# Designing a minibinder against signal peptidase I

The starting design is a 77-residue minibinder for which the calculation finds no reliable position on its target, signal peptidase I from Actinopolymorpha pittospori.

Starting design: RIFEVEIRIYIYRNGRLRRKLYLMFRVEADDEAELEREVRDIARRILKAIKAELAEDGDDGDGEIILEMDIFEREER

Target: MTATTGITGIRLMGVTSNSMAPTLLQGDHLLVARAGSRTARRGAIVVVRTPTSWREPLARLQRTAVGAVPDHLVKRVIGVGGDVVACCRADGQLTVNGVPLDEPYLPRAAGSAGSATFEVTVPAGHLWLMGDNRPESLDSRAMRVQGAGTVPAAQVRARILLTW

Here is the predicted structure of the unmutated complex.
């Protein structure tokens, strides 16, 4: 039995950072619907509640108070439970389970460049999240260096219906 | 010119109001004709998205949806 109607979970959110540029631009409006972990498929853009473990490292990296860290983040799902996500091939592509990841949402010139190399096996029930603005996004890559990179899928709160 | 657009959406089922949504956003437009075109397009896209979400939840989709809109010009914010 589904107790949730999609109607009660529809709301407007604003994009406040450039981490998803050019896919989502700072100042864009997002019409979102409440959603849970089942919507977090590889390639999807999700709204997640900021993991508690991320708040201190984000504040530190952004040189701001913990209370100023946003309660929600918008990122793209790059890996789901069981995936091995690795960066990068010689040409700068990510691989997922050894297969080069086709990322048409990235600017051609940008690729996946600018990151330290990594390889992570995503735990069951977790996600590997990255922003489309690869150089500017603080995401799973940066949080892994700080001791906690993957995000529980249970932190997913919404999916995007429309942007303008 | 900058306009503040308020949209209220009333969703009825079986003749009863089941949900009310409130959305507010800003639109930049050079004149009222441009404003009207942009707001109409945005409202249409919002309605379409809500109807699709209702259908995905298994609702029959025959319920009435009423959209009301108010637009206010912001002198210079």
């Amino acid at each position: 039995m589904t107790a949730t109607t999609g109607i009660t979970g529809i709301r407007l959110m604003g994009v406040t950072s450039n981490s998803m540029a050019p896919t989502l631009l700072q100042g864009d409006h997002l019409l979102v619907a409440r959603a849970g972990s089942r919507t977090a498929r590889r390639g999807a853009i999700v709204v997640v509640r900021t993991p508690t473990s991320w708040r201190e490292p984000l504040a530190r990296l952004q040189r701001t108070a913990v209370g100023a860290v946003p309660d929600h983040l918008v990122k793209r799902v790059i890996g789901v439970g069981g995936d091995v996500v690795a960066c990068c091939r010689a040409d700068g592509q990510l691989t997922v389970n050894g297969v080069p990841l086709d990322e048409p949402y990235l600017p051609r010139a940008a690729g996946s460049a600018g990151s330290a190399t990594f390889e992570v096996t995503v735990p069951a029930g977790h996600l590997w999240l990255m922003g489309d603005n690869r150089p500017e996004s603080l995401d799973s890559r940066a949080m892994r260096v700080q001791g906690a990179g993957t995000v529980p899928a249970a932190q997913v709160r919404a999916r995007i219906l429309l942007t303008w | 010119r900058i306009f503040e657009v308020e949209i209220r959406i009333y969703i009825y089922r079986n003749g009863r109001l089941r949900r009310k949504l409130y959305l507010m956003f800003r639109v930049e437009a050079d004149d009222e004709a441009e404003l009207e075109r942009e707001v109409r397009d945005i409202a249409r896209r919002i309605l379409k998205a809500i109807k699709a979400e209702l259908a995905e939840d298994g609702d029959d989709g025959d319920g009435e949806i009423i959209l009301e809109m108010d637009i206010f010009e912001r002198e210079e914010r």

Every structure and binding effect described here is computed, not measured. Each step makes one or more substitutions in the template, meaning the best design so far, and is judged against it. Substitutions are always in the binder, and residues of the target are identified as such.

Step 1. E56 lies in the binder's first helix and, with the starting design unplaced, has no contacts to read. What does reversing its charge with E56R do? Result: Predicted binding is improved, and E56R enters the template. The binder now takes a definite position, with R56 lying against target R159. Two nearby positive charges would normally repel, so this contact does not readily explain the gain.

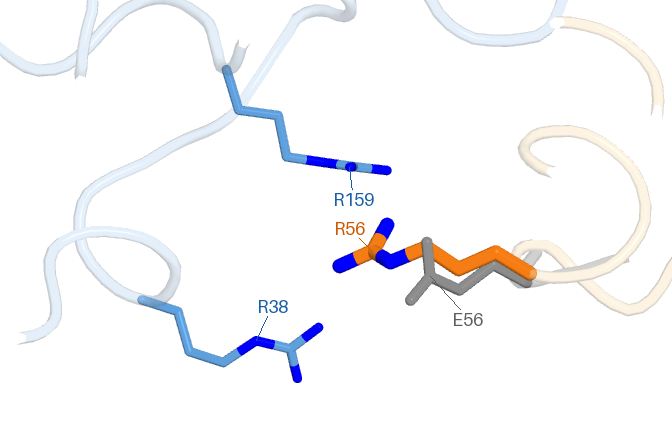
E56R with target R38 and R159, showing the old side chain in gray, the new one in orange and the target's residues in blue. Here and below, any dashes link polar atoms that lie close in one sampled model; the text follows the consensus of the predictions, so the two can differ.

Step 2. L21, in the binder's second strand, rests on target I10. E53, in the helix, touches target I10 and L161 and forms a salt bridge with target R159. How does L21F/E53Q fare? Result: The pair is strongly disfavored by the calculation and is dropped. The binder can no longer be placed reliably. A bulky ring at 21 may fit poorly, and glutamine at 53 cannot form a salt bridge, but the two effects cannot be separated.

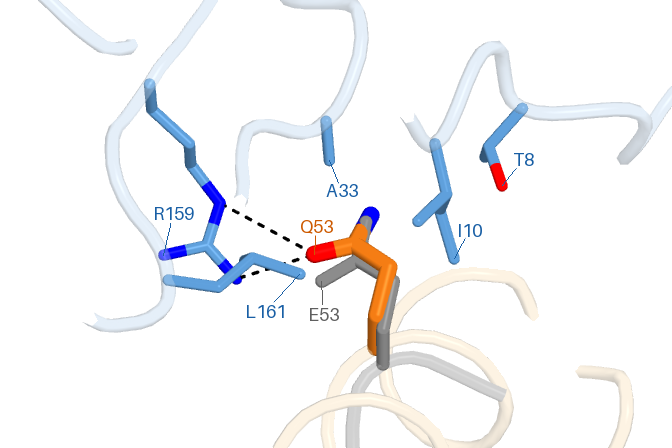
E53Q with target T8, I10, A33, R159 and L161.

Step 3. Helix residue I46 sits against the indole ring of target W164. What follows from I46V, which keeps the branched shape with one carbon fewer? Result: The variant is expected to be a weaker binder, so I46 stays. No dependable bound arrangement emerges. Valine may be too short to fill the space between the helix and the tryptophan.

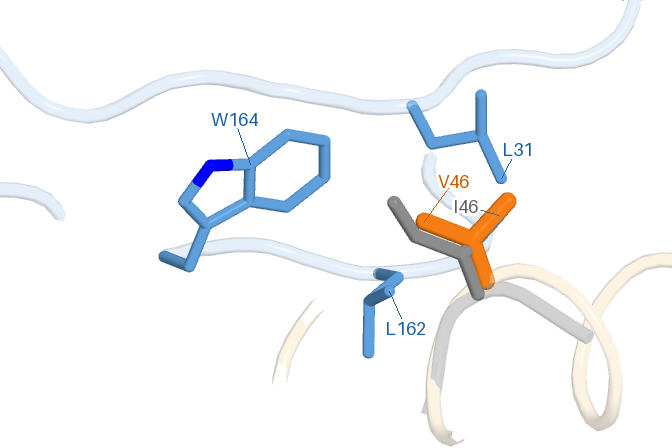
I46V with target L31, L162 and W164.

Step 4. Strand residue R19 leans on target I7, while E53 still touches target I10 and L161 and pairs with target R159. What is the effect of R19E/E53Y? Result: Predicted binding is greatly improved, and both substitutions are carried forward. E19 lies along a target loop, hydrogen bonding to the backbone of G6 and T8 and to the T8 side chain. Y53 spreads across target T8, I10, A33, R159 and L161 and hydrogen bonds to the backbone of target R34. Elsewhere, binder L23, A49 and I50 gain contacts with target R11, L161 and I10, respectively. A carboxylate suits a loop's exposed hydrogen-bond donors, and tyrosine combines a broad ring with a polar tip. Either could help seat the binder, and this step alone cannot divide the credit.

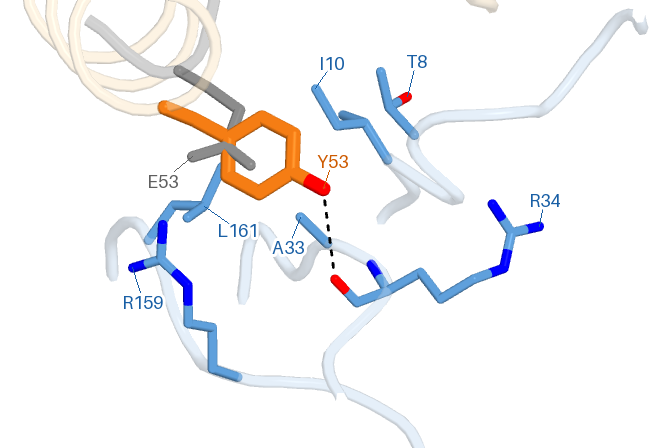
E53Y with target T8, I10, A33, R34, R159 and L161.

Step 5. On neighboring turns of the helix, I46 meets target W164 and A49 meets target L161. How does the design respond to I46L/A49M? Result: The predicted effect is strongly negative, and the template is kept. The binder's position becomes uncertain. Both new residues are hydrophobic, which suggests a problem of shape: leucine branches differently, and methionine needs much more room than alanine. Either or both could be responsible.

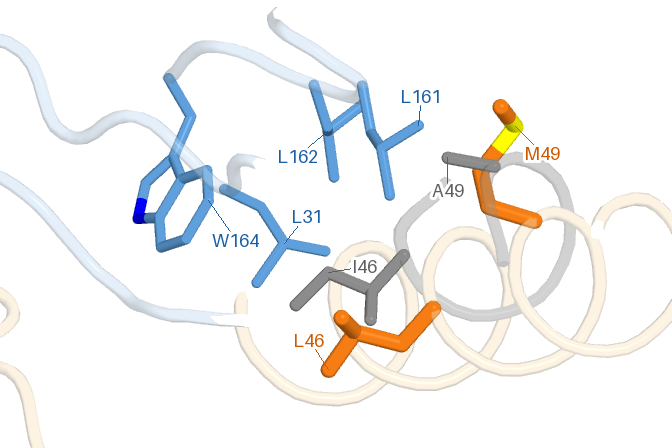
I46L/A49M with target L31, L161, L162 and W164.

Step 6. Strand residue F25 nestles among target L12, H29 and W164, and helix residue I42 touches the same tryptophan. What comes of F25Y/I42V? Result: This design is expected to be a much weaker binder and is set aside. Y25 keeps target H29 and hydrogen bonds to target W164 but loses target L12, while V42 still reaches the tryptophan. Binder L23 trades target R11 and L31 for H29 and W164, and binder R45 loses its hydrogen bond to the backbone of target T163. The added hydroxyl, the shorter side chain at 42, or both appear to shift the packing at a cost that the new hydrogen bond does not repay.

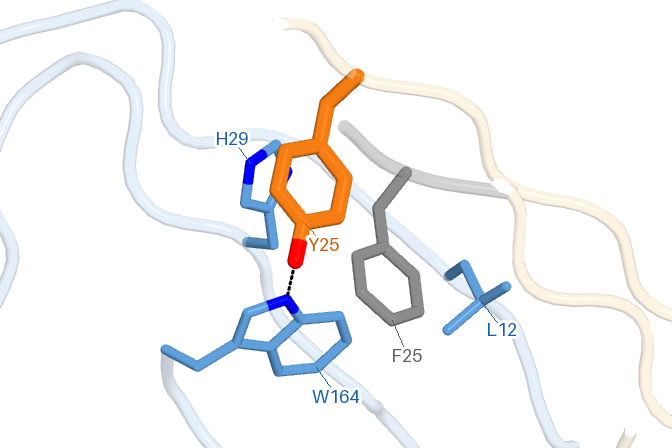
F25Y with target L12, H29 and W164.

Step 7. E19 holds target G6 and T8 through close contact and hydrogen bonds. What happens when E19F puts an aromatic ring there? Result: Predicted binding is sharply reduced, and E19 remains. F19 rests on target I7 and makes none of those hydrogen bonds. Binder L23, I50 and Y53 also lose touch with target R11, I10 and T8, respectively. The polar hold on the loop therefore seems to support packing well beyond position 19.

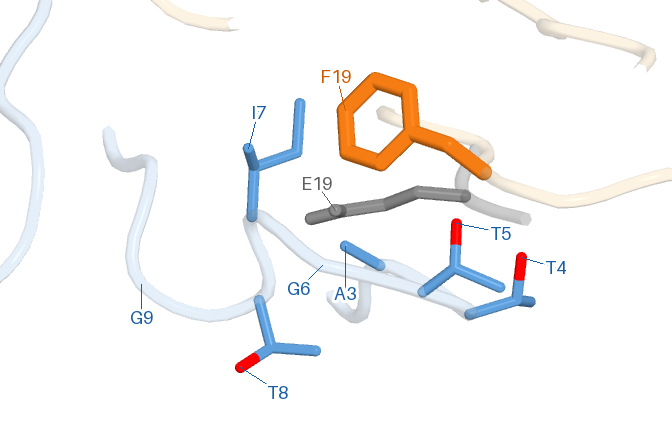
E19F with the target stretch from A3 to G9.

Step 8. Alongside E19's bonds to the target loop, Y53 covers target T8, I10, A33, R159 and L161 and bonds to the backbone of target R34. Where does E19Q/Y53V lead? Result: It is predicted to be highly deleterious and is not kept. The calculation gives no trustworthy placement. Glutamine can hydrogen bond but lacks the charge, and valine has neither tyrosine's reach nor its hydroxyl. Both losses may matter, in unknown proportion.

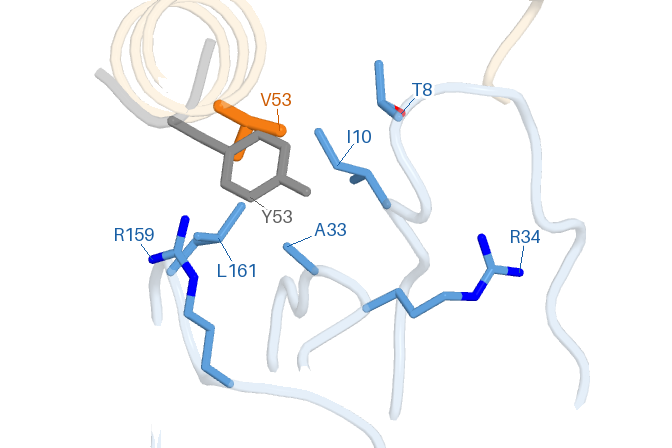
Y53V with target T8, I10, A33, R34, R159 and L161.

Step 9. R56 sits close to the like charge of target R159. What does the uncharged amide of R56Q do here? Result: Predicted binding is essentially unchanged, so the template retains R56. Q56 hydrogen bonds to target R159. The exchange looks attractive, but a hydrogen bond between flexible polar side chains competes with water and may be worth little.

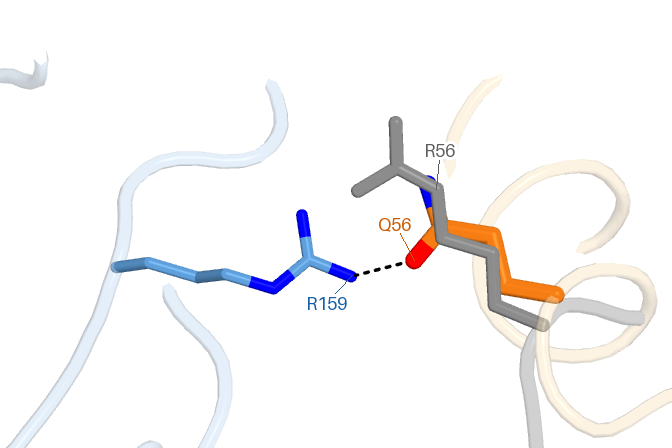
R56Q with target R159.

Step 10. The methyl group of A49 touches target L161. How is the larger, branched side chain of A49I received? Result: The calculation strongly disfavors it, and alanine stays. I49 reaches both L161 and L162 of the target, but binder L23 loses target R11 and L12. The extra bulk probably acts as a wedge, adding contact under the helix while displacing the strand.

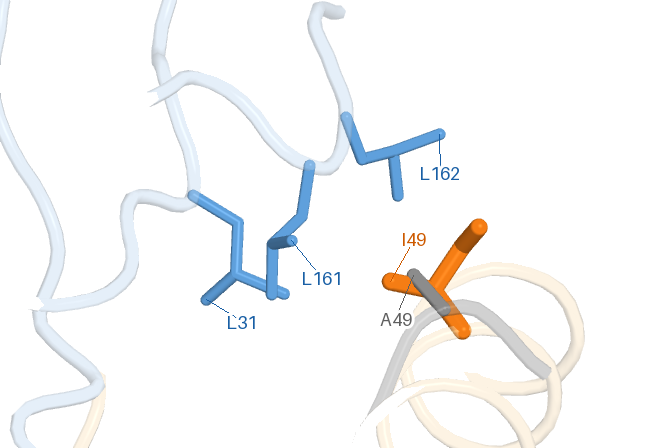
A49I with target L31, L161 and L162.

Step 11. Helix residue L54 only grazes target T8. What is the consequence of L54Y? Result: The predicted effect is large and negative, so L54 is retained. Y54 just brushes target I10, and binder E19 loses its packing and hydrogen bonds with target T8. The ring seems to disturb the hold on the loop while offering little in return.

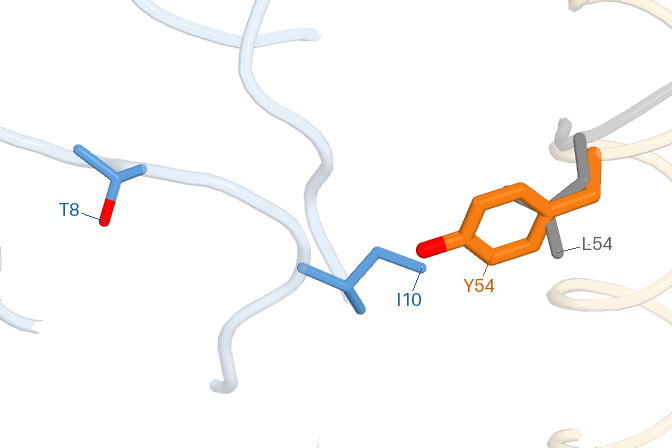
L54Y with target T8 and I10.

Step 12. Y53 spans target loop residues T8 and I10 and target strand residues A33, R34, R159 and L161. What if Y53A trims it to a methyl group? Result: Predicted binding is reduced, and the template keeps its tyrosine. A53 touches only target L161. Binder E19 loses its bond to the backbone of target T8, binder L23 leaves target R11, and binder R56 comes near the like charge of target R41. This single substitution indicates that tyrosine contributes in its own right, probably by bridging loop and strands.

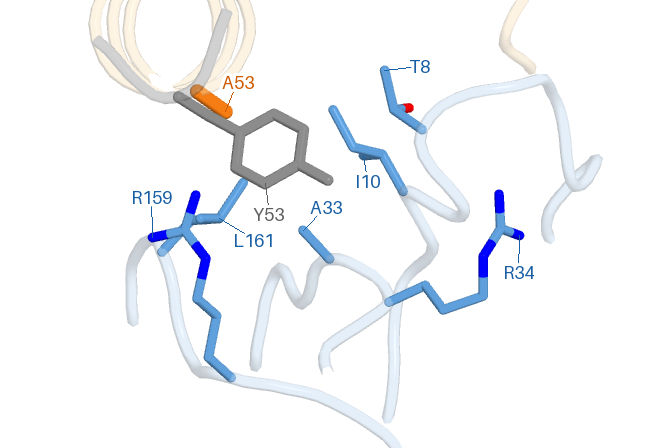
Y53A with target T8, I10, A33, R34, R159 and L161.

Step 13. A49 faces target L161 from the helix. How does a long, flexible, charged residue do there, as in A49K? Result: The variant is expected to be a far weaker binder and is discarded. It has no well-defined position on the target. Putting a charge against leucine is likely costly, and the isoleucine and methionine variants also fit the idea that there is little room here.

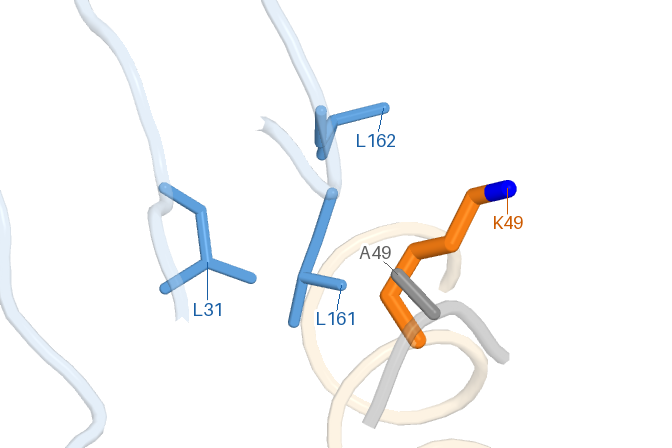
A49K with target L31, L161 and L162.

Step 14. Strand residue R18 makes glancing contact with target I7. What does R18H bring? Result: The substitution is predicted to be about neutral, and R18 stays. H18 skims target I7 just as lightly, suggesting that this position adds little to the interface despite being next to E19.

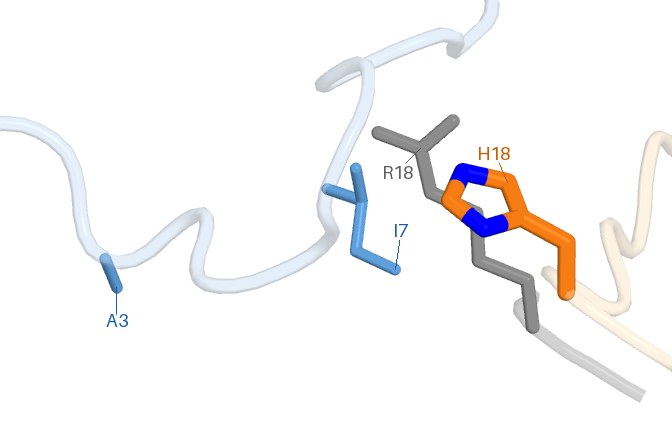
R18H with target A3 and I7.

Step 15. Helix residue I50 lies against target I10. How does its isomer compare in I50L? Result: The predicted effect is negative, and isoleucine is kept. L50 still touches target I10, so the contacts do not explain the loss. A less snug fit from the shifted branch is one possibility.

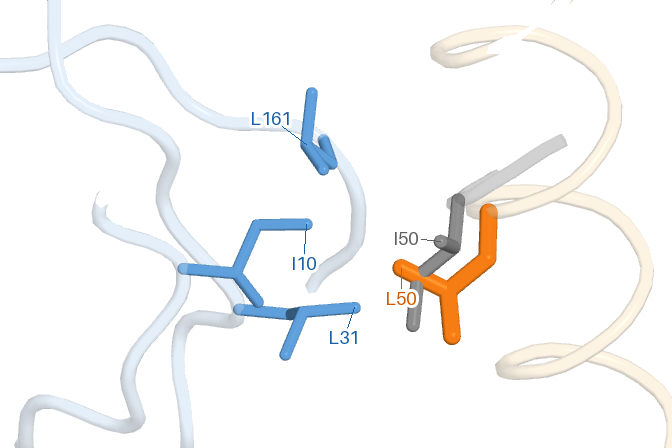
I50L with target I10, L31 and L161.

Step 16. R56 remains near target R159. What happens when R56E restores the starting residue in the present template? Result: The substitution is predicted to be beneficial and is adopted. E56 forms a salt bridge with target R159, plausibly replacing repulsion with attraction. The opposite substitution is favored in step 1, so charge pairing alone cannot explain both outcomes. The template has since gained R19E/E53Y, which removes the arginine's earlier partner, E53, and may make an acid at 56 more useful.

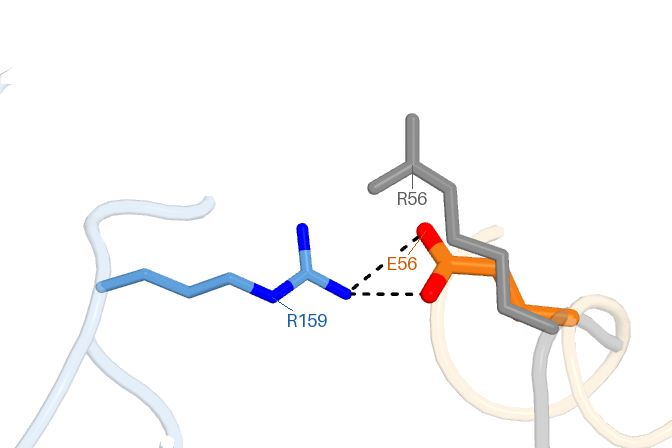
R56E with target R159.

Step 17. R77, in the loop at the binder's C terminus, has no lasting contact with the target. What does removing its positive charge with R77Q do? Result: Predicted binding stays about the same, and the template is unaltered. Q77 finds no steady partner either, as expected for a position away from the interface.

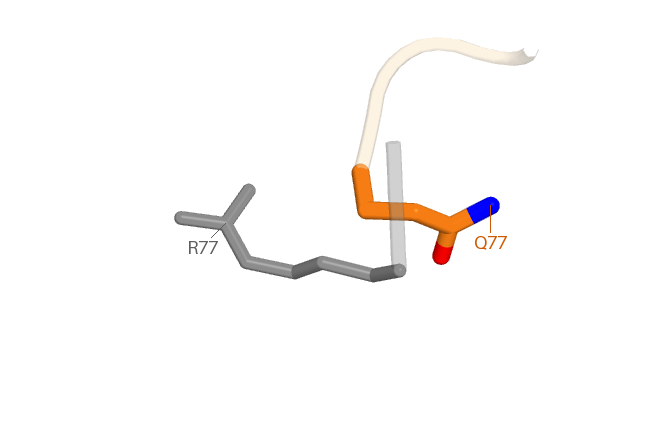
R77Q, with the old binder laid onto the new pose and no target residue near enough to draw.

Step 18. Strand residue L21 rests on target I10. How does moving its branch point with L21I turn out? Result: The design is expected to be a stronger binder and becomes the template. I21 keeps the contact with target I10, and binder I46 gains one with target L31. Residues branched next to the backbone generally suit strands, so isoleucine may steady this one and let the neighboring helix settle closer.

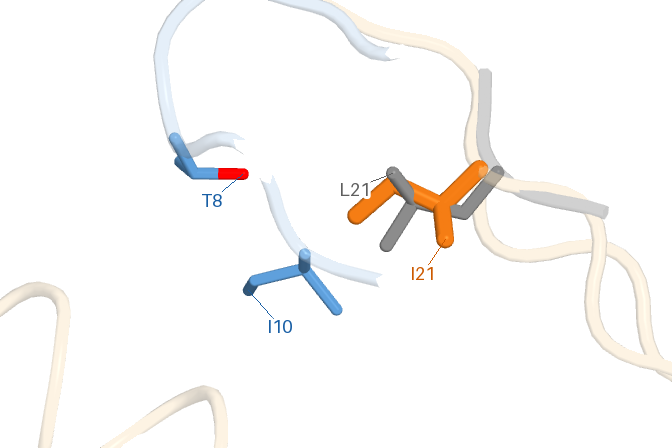
L21I with target T8 and I10.

The best design overall is the one from step 18. It carries R19E/L21I/E53Y relative to the start, with position 56 back at glutamate. Its predicted binding is greatly improved over the starting design, and its interface is modelled with confidence.

Final design: RIFEVEIRIYIYRNGRLREKIYLMFRVEADDEAELEREVRDIARRILKAIKAYLAEDGDDGDGEIILEMDIFEREER

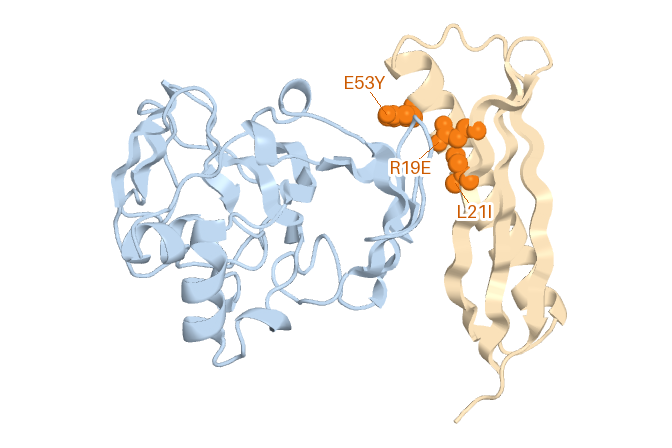
The whole final complex, with the target in pale blue, the binder in pale orange and the side chains of R19E/L21I/E53Y as orange spheres.

For this target, the predictions favor a closely fitted hydrophobic face built from one strand and one helix. On the binder's strand, I21 meets target I10, L23 covers target R11, L12 and L31, and F25 sits among target L12, H29 and W164. On the helix, I42 and I46 meet target W164, with I46 also reaching target L31, while A49 faces target L161 and I50 faces target I10. Exact shape matters: isoleucine is preferred to leucine at 21 and 50 and to valine at 46, and position 49 does best when small.

Around that face, the predictions favor polar anchors, several of them to the target's backbone. Glutamate at 19 bonds to the target loop at I7 and T8 in the final model. Tyrosine at 53 bridges loop and strands and bonds to the backbone of target R34. R45, which is never varied, lies on target L162 and bonds to the backbone of target T163. With E19 and Y53 in place, glutamate is the preferred residue at 56, opposite target R159.

The calculation argues against bulk or positive charge at 49, phenylalanine at 19, tyrosine at 54 and truncation of Y53. It also disfavors L21F/E53Q, I46L/A49M, F25Y/I42V and E19Q/Y53V, though these are tested only as pairs. Positions 18 and 77 appear indifferent to the substitutions tried. A new local contact is best weighed against what it displaces, since several variants gain one while predicted binding falls.